The target is an AbrB/MazE/SpoVT family DNA-binding domain-containing protein from an Anaerolineae bacterium, and the sequence may cover just one domain. Its site comprises an extended strand, neighboring loops and a short helix, met by the first strand and the helix of a 91-residue minibinder.

Target sequence: MYNEDGYKMAAPSYSITQVKVYNGGFVIPAHIRKRYGIEPGSTVTFVGVDDCIYLLPPIPEEVLRKWQSLEGEEAVQMARELVETYEWKAVNL

Starting binder: NPNEDSREILQTTLMMVRYGDQPFFVRIVIEHIREKGKDFIEATIIIRHNGKTTTRILTIPLDGSEAEFHAKASTLAMEETEKTVEEIANQ

The predicted pose of the binder on its target:
């Protein structure tokens, strides 16, 4: 591929996608699935905090167990930290 | 009317992609279309580049769950987008 004289299309600089929800689920758009290696059987993590919904990559089970042992403001603060800590990593850079 | 034609949007994507230094503005719309009692998924791909607009339309029969075929159409639309951007960029 890269031994051609041309270029390859780069990952989007930004994207905005709206999708229909089906029975409590939705389709992850193909450009997102391709960029981050999301396949059938993959796990994603939803975090609800501060009136926002965040979609994160898989979080290690030991981290989730630690969060589940927290209450009140400590649990809220750890939820915020999960959002800041766990970023999607592109698989086709 | 159960036999009435209809059109429902399942997905709308807006994005800007680059091929080399060239920006391409892409819109993908995926719809469930019922026409004369038949159901299919239609993906419309609209690419703007250098003041020109290119449109591609893909259709697949809806022979199963809407979610499964929506996901398939999304994959096919992205593949066609990549192909079309490359074709335009190499004109």
């Amino acid at each position: 591929m890269y031994n051609e004289d041309g270029y390859k299309m780069a990952a989007p600089s930004y994207s905005i996608t709206q999708v229909k929800v089906y029975n409590g689920g939705f389709v992850i758009p193909a450009h997102i699935r391709k960029r981050y290696g999301i396949e059938p059987g993959s796990t994603v993590t939803f975090v609800g905090v501060d009136d926002c919904i965040y979609l994160l990559p898989p979080i290690p089970e030991e981290v989730l167990r630690k969060w589940q042992s927290l209450e009140g403001e400590e649990a809220v603060q750890m939820a915020r930290e999960l959002v800041e800590t766990y970023e999607w990593k592109a698989v086709n850079l | 009317n159960p036999n009435e034609d209809s059109r429902e949007i399942l997905q709308t994507t807006l994005m800007m992609v680059r091929y080399g230094d060239q920006p391409f503005f892409v819109r993908i719309v995926i719809e469930h279309i019922r026409e004369k009692g038949k159901d299919f998924i239609e993906a419309t791909i609209i690419i703007r580049h250098n003041g020109k607009t290119t449109t591609r339309i893909l259709t697949i029969p809806l022979d199963g769950s809407e979610a499964e075929f929506h996901a398939k159409a999304s994959t096919l639309a992205m593949e066609e987008t990549e192909k079309t951007v490359e074709e335009i960029a190499n004109q």

All structures and binding changes here come from prediction, not from laboratory measurement. Each mutant carries substitutions in the binder and is compared with the parent, the best design so far.

## Leu10 and Gly20

What happens with serine in place of Leu10 and tryptophan in place of Gly20? The strand's leucine lies against target Lys20 and pairs with its backbone, while the loop glycine grazes target Tyr7. The mutant is predicted to bind far worse and cannot be placed reliably. Lost leucine contact or a crowded loop could be responsible.

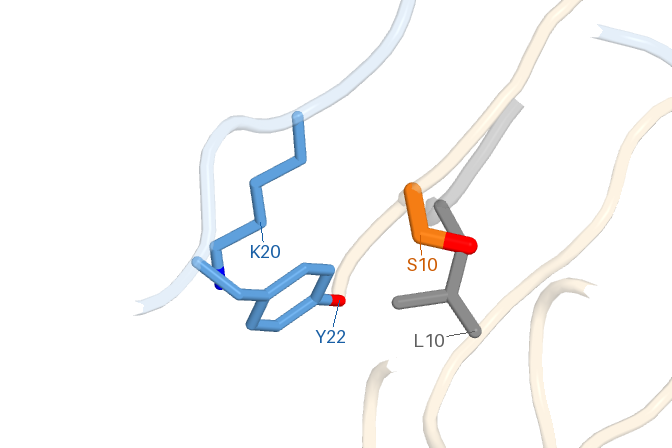
Serine in place of Leu10 near target Lys20 and Tyr22, with the old side chain gray, the new one orange and target residues blue. The close-ups each come from a single predicted structure, whose polar contacts are dashed; only those that persist from model to model count as bonds in the text.

## Pro2

Does leucine in place of Pro2, a loop residue with no lasting target contact, matter? Predicted binding is essentially unchanged. Leucine finds no steady partner either, probably because this position lies outside the interface.

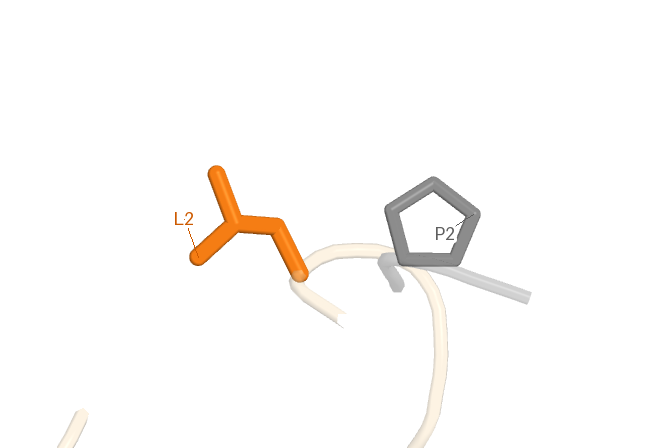
Leucine in place of Pro2, with no target residue close enough to draw.

## Glu8

How does arginine fare in place of Glu8, a strand residue salt-bridged to target Lys20? The substitution is computed to be unfavorable, and the binder's position becomes uncertain. Reversing the charge likely turns attraction into repulsion.

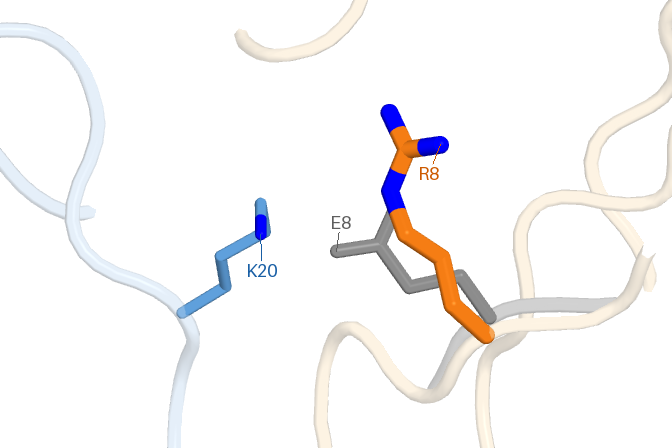
Arginine in place of Glu8, beside target Lys20.

## Met78

On the helix, Met78 rests against target His31. What does tryptophan do in its place? This mutant is predicted to bind better and becomes the parent. Tryptophan keeps His31 and also reaches target Met9 and Ala30, its broad ring probably bridging the target's loop and helix. Binder Glu79 gains a salt bridge to target Lys34, and binder Met16 a backbone bond to target Tyr14, though binder Thr13 leaves His31.

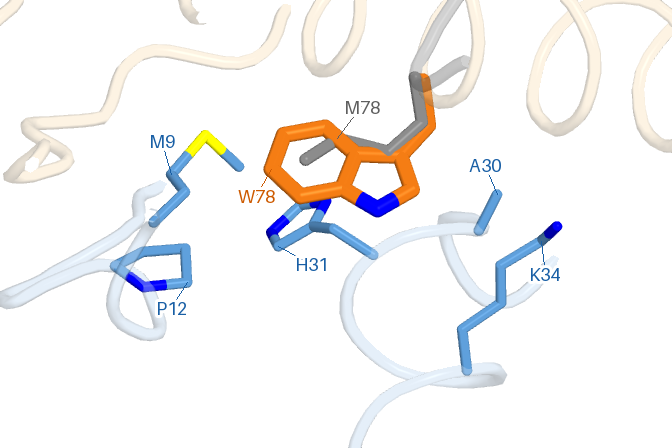
Tryptophan in place of Met78, among target Met9, Ala30, His31 and Lys34.

## Thr75

What about glutamate in place of Thr75, which hydrogen-bonds from the helix to target Arg33? The substitution is computed to be about neutral, so threonine stays. Glutamate forms a salt bridge with Arg33 and touches target Ala30, perhaps just trading one polar contact for another of similar worth.

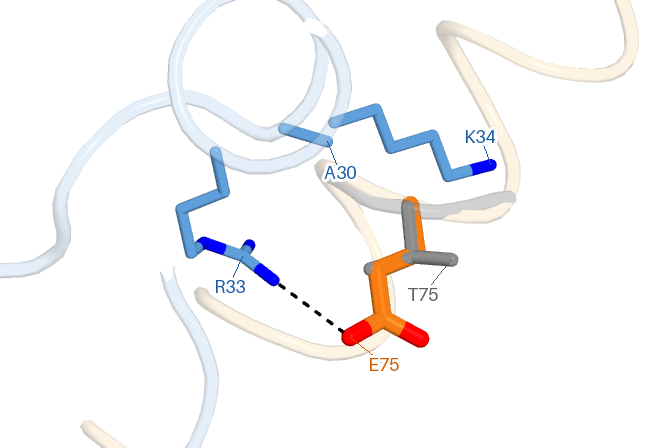
Glutamate in place of Thr75, near target Ala30, Arg33 and Lys34.

## Met15 and Met16

In the strand, Met15 touches target Pro12, Ser15 and His31, while Met16 pairs with the backbone of target Ser13 and Tyr14 and leans on that tyrosine. What follows from histidine in place of Met15 and phenylalanine in place of Met16? The mutant is predicted to bind worse. Phenylalanine keeps the pairing and adds contact with Ser13, but histidine loses Pro12. Binder Trp78 also loses target Ala30, and the Glu79 salt bridge disappears. A rigid ring may fit position 15 poorly, though the pair leaves this unsettled.

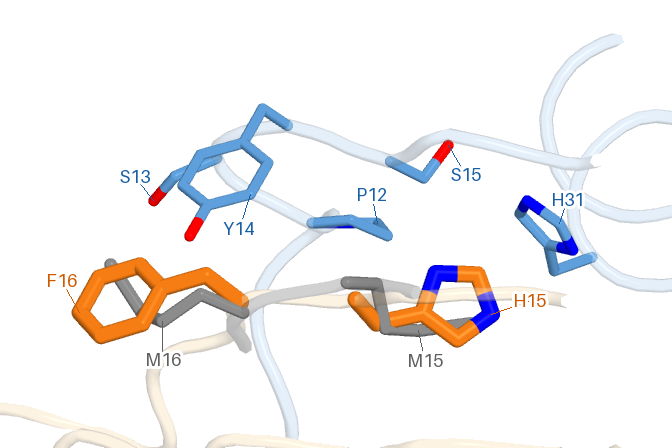
Histidine in place of Met15 and phenylalanine in place of Met16, near target Pro12, Tyr14 and His31.

## Gln11 and His70

What comes of histidine in place of Gln11 and tryptophan in place of His70? The strand's glutamine touches target Thr17 and Val19; the helix's histidine meets target Val19, Tyr22 and Val27, hydrogen-bonding to the tyrosine. The pair is computed to be highly unfavorable, leaving no dependable arrangement. Both positions face Val19, so the new rings may compete for room.

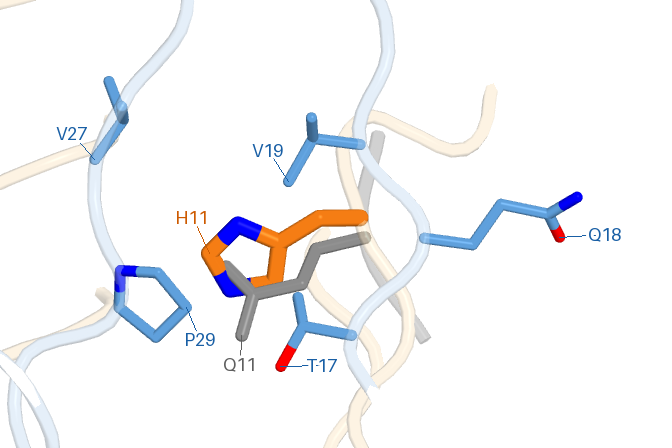
Histidine in place of Gln11, near target Thr17, Val19 and Val27.

## Gln11

How does the interface take leucine alone in place of Gln11, against target Thr17 and Val19? It is predicted to bind worse. Leucine keeps both contacts and adds target Pro29, and binder Glu66 gains a hydrogen bond to target Tyr22. However, binder His70 loses Val19 and the Glu79 salt bridge goes, suggesting that the branched side chain nudges the helix aside.

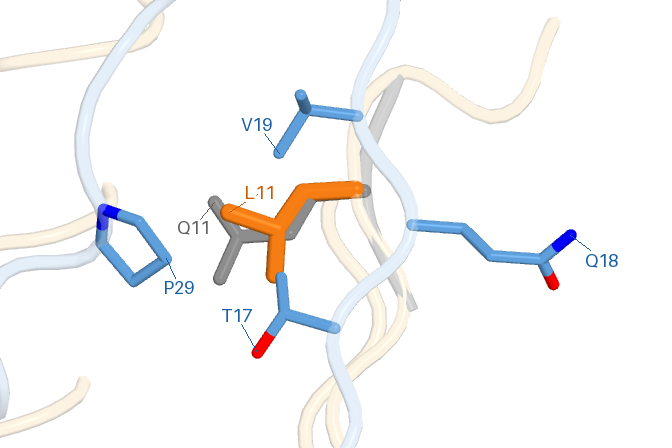
Leucine in place of Gln11, near target Thr17, Val19 and Pro29.

## Arg18

Arg18, in the strand, pairs with the backbone of target Ala10. Does glutamine in its place change anything? The computed effect is negligible, and arginine stays. The same bond forms, presumably because it needs only main-chain atoms.

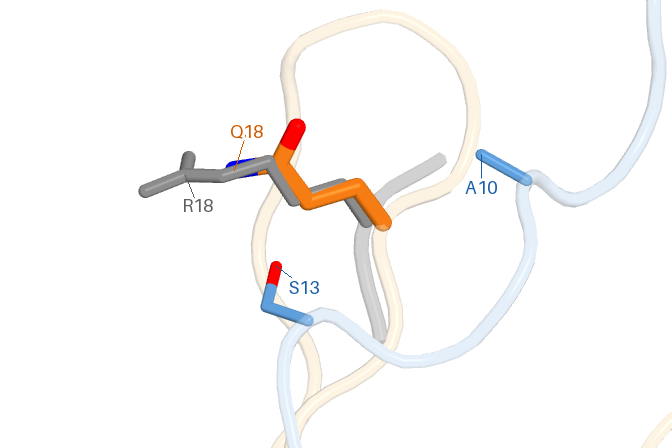
Glutamine in place of Arg18, near target Ala10 and Ser13.

## Leu10

What does phenylalanine do in place of Leu10, the backbone partner and side-chain neighbor of target Lys20? Predicted binding is far worse, with no trustworthy placement. A stiff, wide ring may not fit beside the lysine while the strands stay paired.

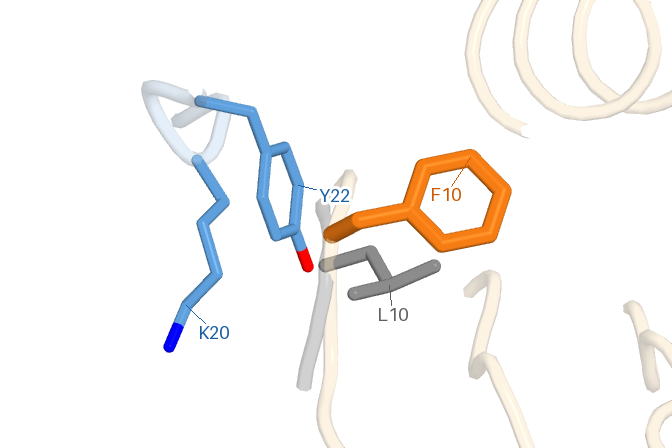
Phenylalanine in place of Leu10, near target Lys20 and Tyr22.

## Glu66 and Ser74

Along the helix, Glu66 forms a salt bridge with target Lys20 and touches target Tyr22, while Ser74 hydrogen-bonds to the backbone of target Ala30. What is the effect of methionine in place of Glu66 and tryptophan in place of Ser74? This is computed to be strongly unfavorable, and the complex is poorly defined. Losing the charge could hurt, as could forcing a large ring against the target's helix.

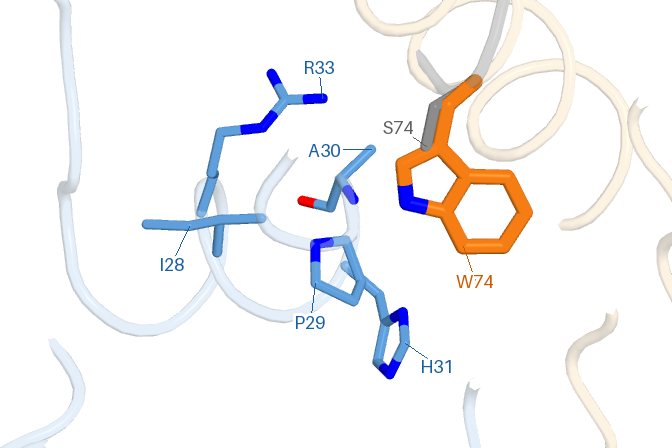
Tryptophan in place of Ser74, near target Pro29, Ala30 and Arg33.

## Gln11 and Ala71

What about phenylalanine in place of Gln11, by target Thr17 and Val19, with glycine in place of Ala71? That helix alanine touches target Val27, and its backbone hydrogen-bonds to target Arg33. The mutant is predicted to bind much worse and has no reliable docking. The ring may crowd its neighbors, or glycine may loosen the helix.

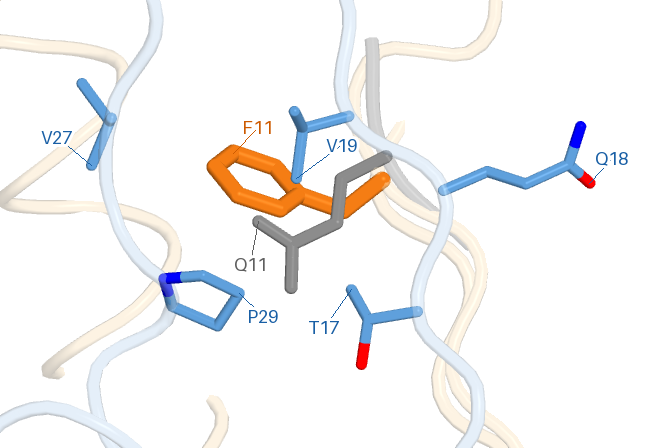
Phenylalanine in place of Gln11, near target Thr17, Val19 and Pro29.

## Ala67

How does methionine fare in place of Ala67, a helix residue touching only target Tyr22? The substitution is computed to be favorable and is carried forward. Methionine retains Tyr22 and extends to target Gly25 and Phe26, probably covering nonpolar surface that alanine cannot reach.

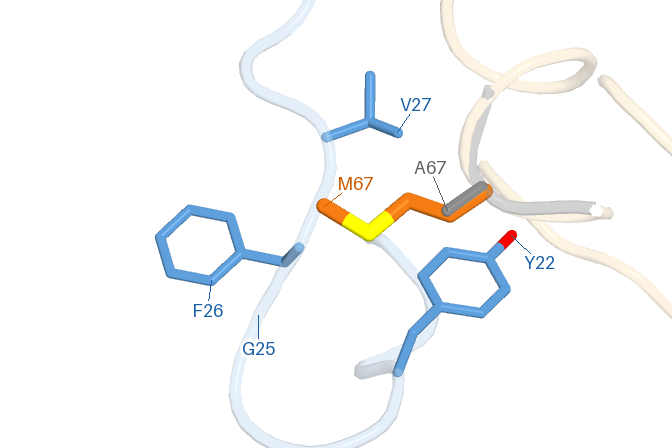
Methionine in place of Ala67, near target Tyr22, Gly25 and Phe26.

## Met15

What happens with phenylalanine alone in place of Met15, amid target Pro12, Ser15 and His31? The mutant is predicted to bind worse. The ring loses His31, and binder Met16 loses both backbone bonds to target Ser13 and Tyr14. As with histidine, a ring seems less able to adapt here than flexible methionine.

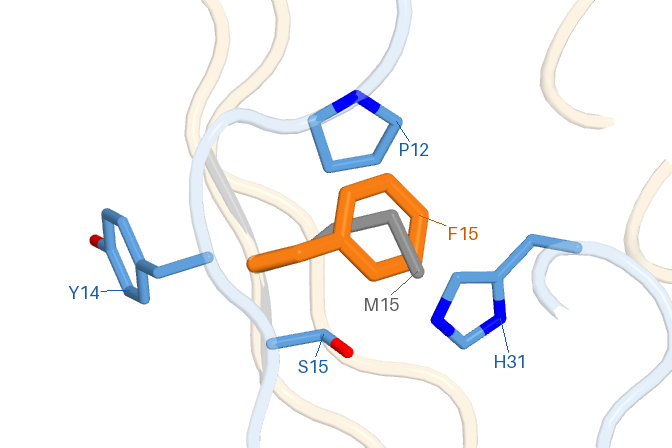
Phenylalanine in place of Met15, near target Pro12, Ser15 and His31.

## Met67 and Ser74

Met67 spans target Tyr22, Gly25 and Phe26, and Ser74 bonds to the backbone of target Ala30. What results from glycine in place of Met67 and tryptophan in place of Ser74? The combination is computed to be very unfavorable, with no credible placement. Glycine removes the side chain's contacts, but tryptophan at 74 now features in two large losses. Crowding there is plausible, although that substitution is never tested alone.

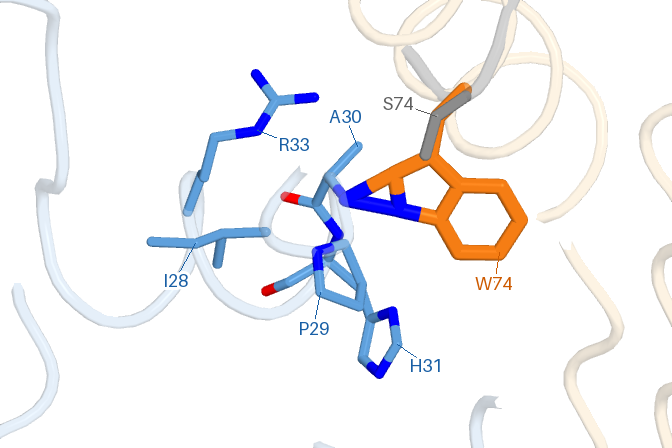
Tryptophan in place of Ser74, beside target Ile28, Ala30 and His31.

## Met67 and Val85

What follows from asparagine in place of Met67, on target Tyr22, Gly25 and Phe26, and leucine in place of Val85, which touches target Met9 from the helix? Predicted binding is worse. Asparagine keeps only Tyr22, and leucine has no stable contact. Binder Trp78 and Glu82 also lose Met9, and binder Tyr19 loses target Tyr7. Thinner coverage at either end of the helix could explain the decline.

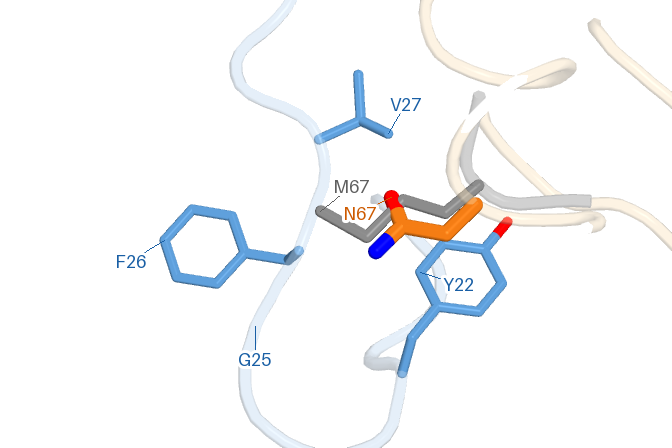
Asparagine in place of Met67, near target Tyr22, Gly25 and Phe26.

## Leu10 and Leu14

Leu10 lies against target Lys20, and the two strand leucines pair with the backbones of target Lys20 and Ile16. How do arginine in place of Leu10 and isoleucine in place of Leu14 fare? The mutant is predicted to bind about as well as the parent, which stays. Both backbone bonds survive, arginine adds contact with target Tyr22, and isoleucine with Ile16. These gains may offset the like charge beside Lys20 and the loss of its salt bridges to binder Glu8 and Glu66.

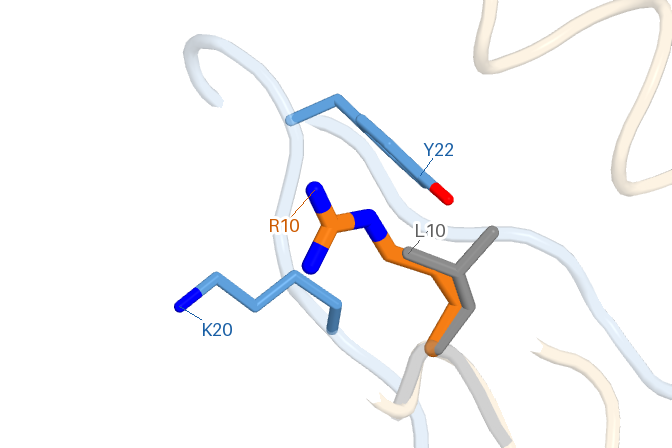
Arginine in place of Leu10, near target Lys20 and Tyr22.

## Arg18 again

Does lysine in place of Arg18, the backbone partner of target Ala10, make a difference? Computed binding hardly moves, so arginine remains. As with glutamine, the bond persists, suggesting the side chain matters little in this parent.

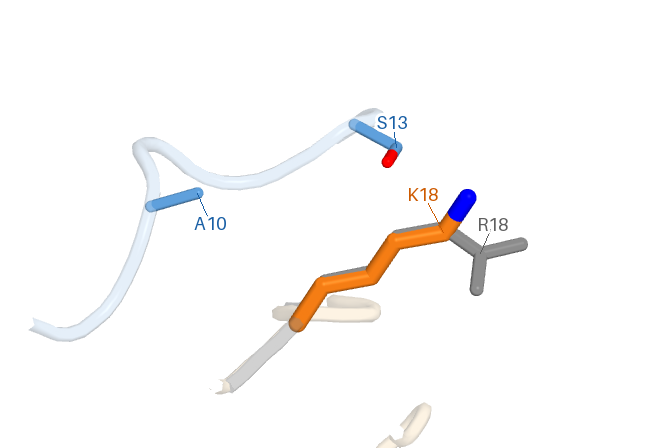
Lysine in place of Arg18, near target Ala10 and Ser13.

## Thr12 and Val17

In the strand, Thr12 pairs with the backbone of target Gln18, and Val17 touches target Met9 and Pro12. What comes of glutamate in place of Thr12 and glutamine in place of Val17? The mutant is predicted to bind better, and both substitutions are kept. Glutamate preserves the pairing; glutamine keeps Met9 and trades Pro12 for a hydrogen bond to target Ala10's backbone. Binder Arg18 now touches Ala10 and bonds to target Ala11's backbone, and binder Gly20 pairs with target Lys8, though binder Tyr19 loses target Tyr7. The target's loop seems more firmly held, but neither substitution can be credited alone.

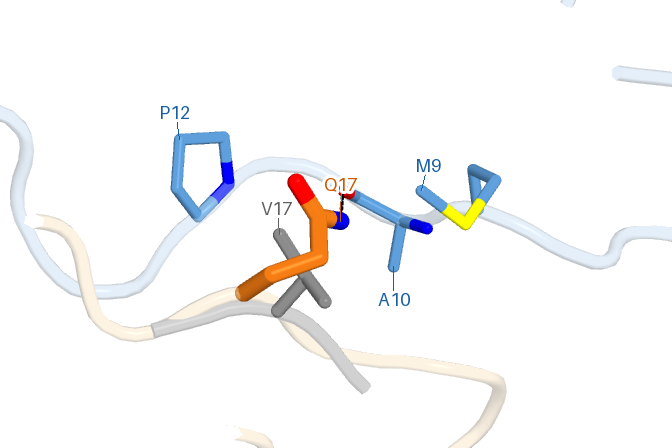
Glutamine in place of Val17, near target Met9, Ala10 and Pro12.

The best design overall carries Glu12, Gln17, Met67 and Trp78. It is predicted to bind far better than the starting binder, with a confidently modelled interface.

Final binder: NPNEDSREILQETLMMQRYGDQPFFVRIVIEHIREKGKDFIEATIIIRHNGKTTTRILTIPLDGSEMEFHAKASTLAWEETEKTVEEIANQ

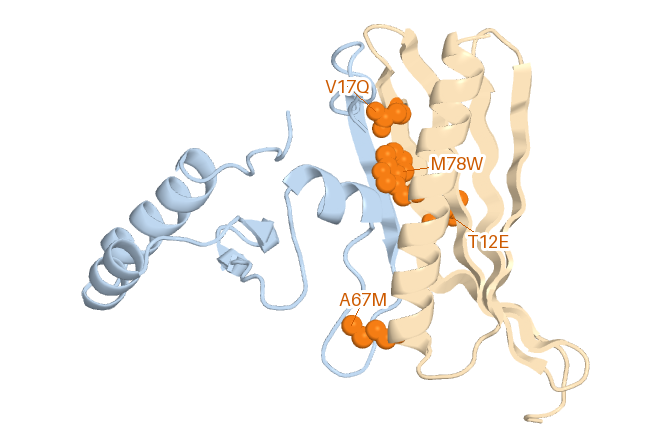
The final complex, with the target pale blue, the binder pale orange and side chains that differ from the start as orange spheres.

For this target, the predictions favor a binder strand that pairs through positions 10, 12, 14, 16 and 18, extended by Gly20. Along it they favor an acid at 8 facing target Lys20, leucine or possibly arginine at 10, glutamine at 11, flexible methionine at 15, and glutamine at 17 together with glutamate at 12. On the helix, they favor large, mostly nonpolar side chains where there is surface to cover: methionine at 67 over target Tyr22 and Phe26, and tryptophan at 78 between target Met9 and His31. Position 75 accepts threonine or glutamate beside target Arg33.

The predictions argue against arginine at 8, phenylalanine at 10 or 15, and leucine at 11. Less firmly, since the evidence comes from paired substitutions, they favor keeping Glu66, His70, Ala71 and Val85, and avoiding rings at 11, bulk at 20 or 74, and short side chains at 67.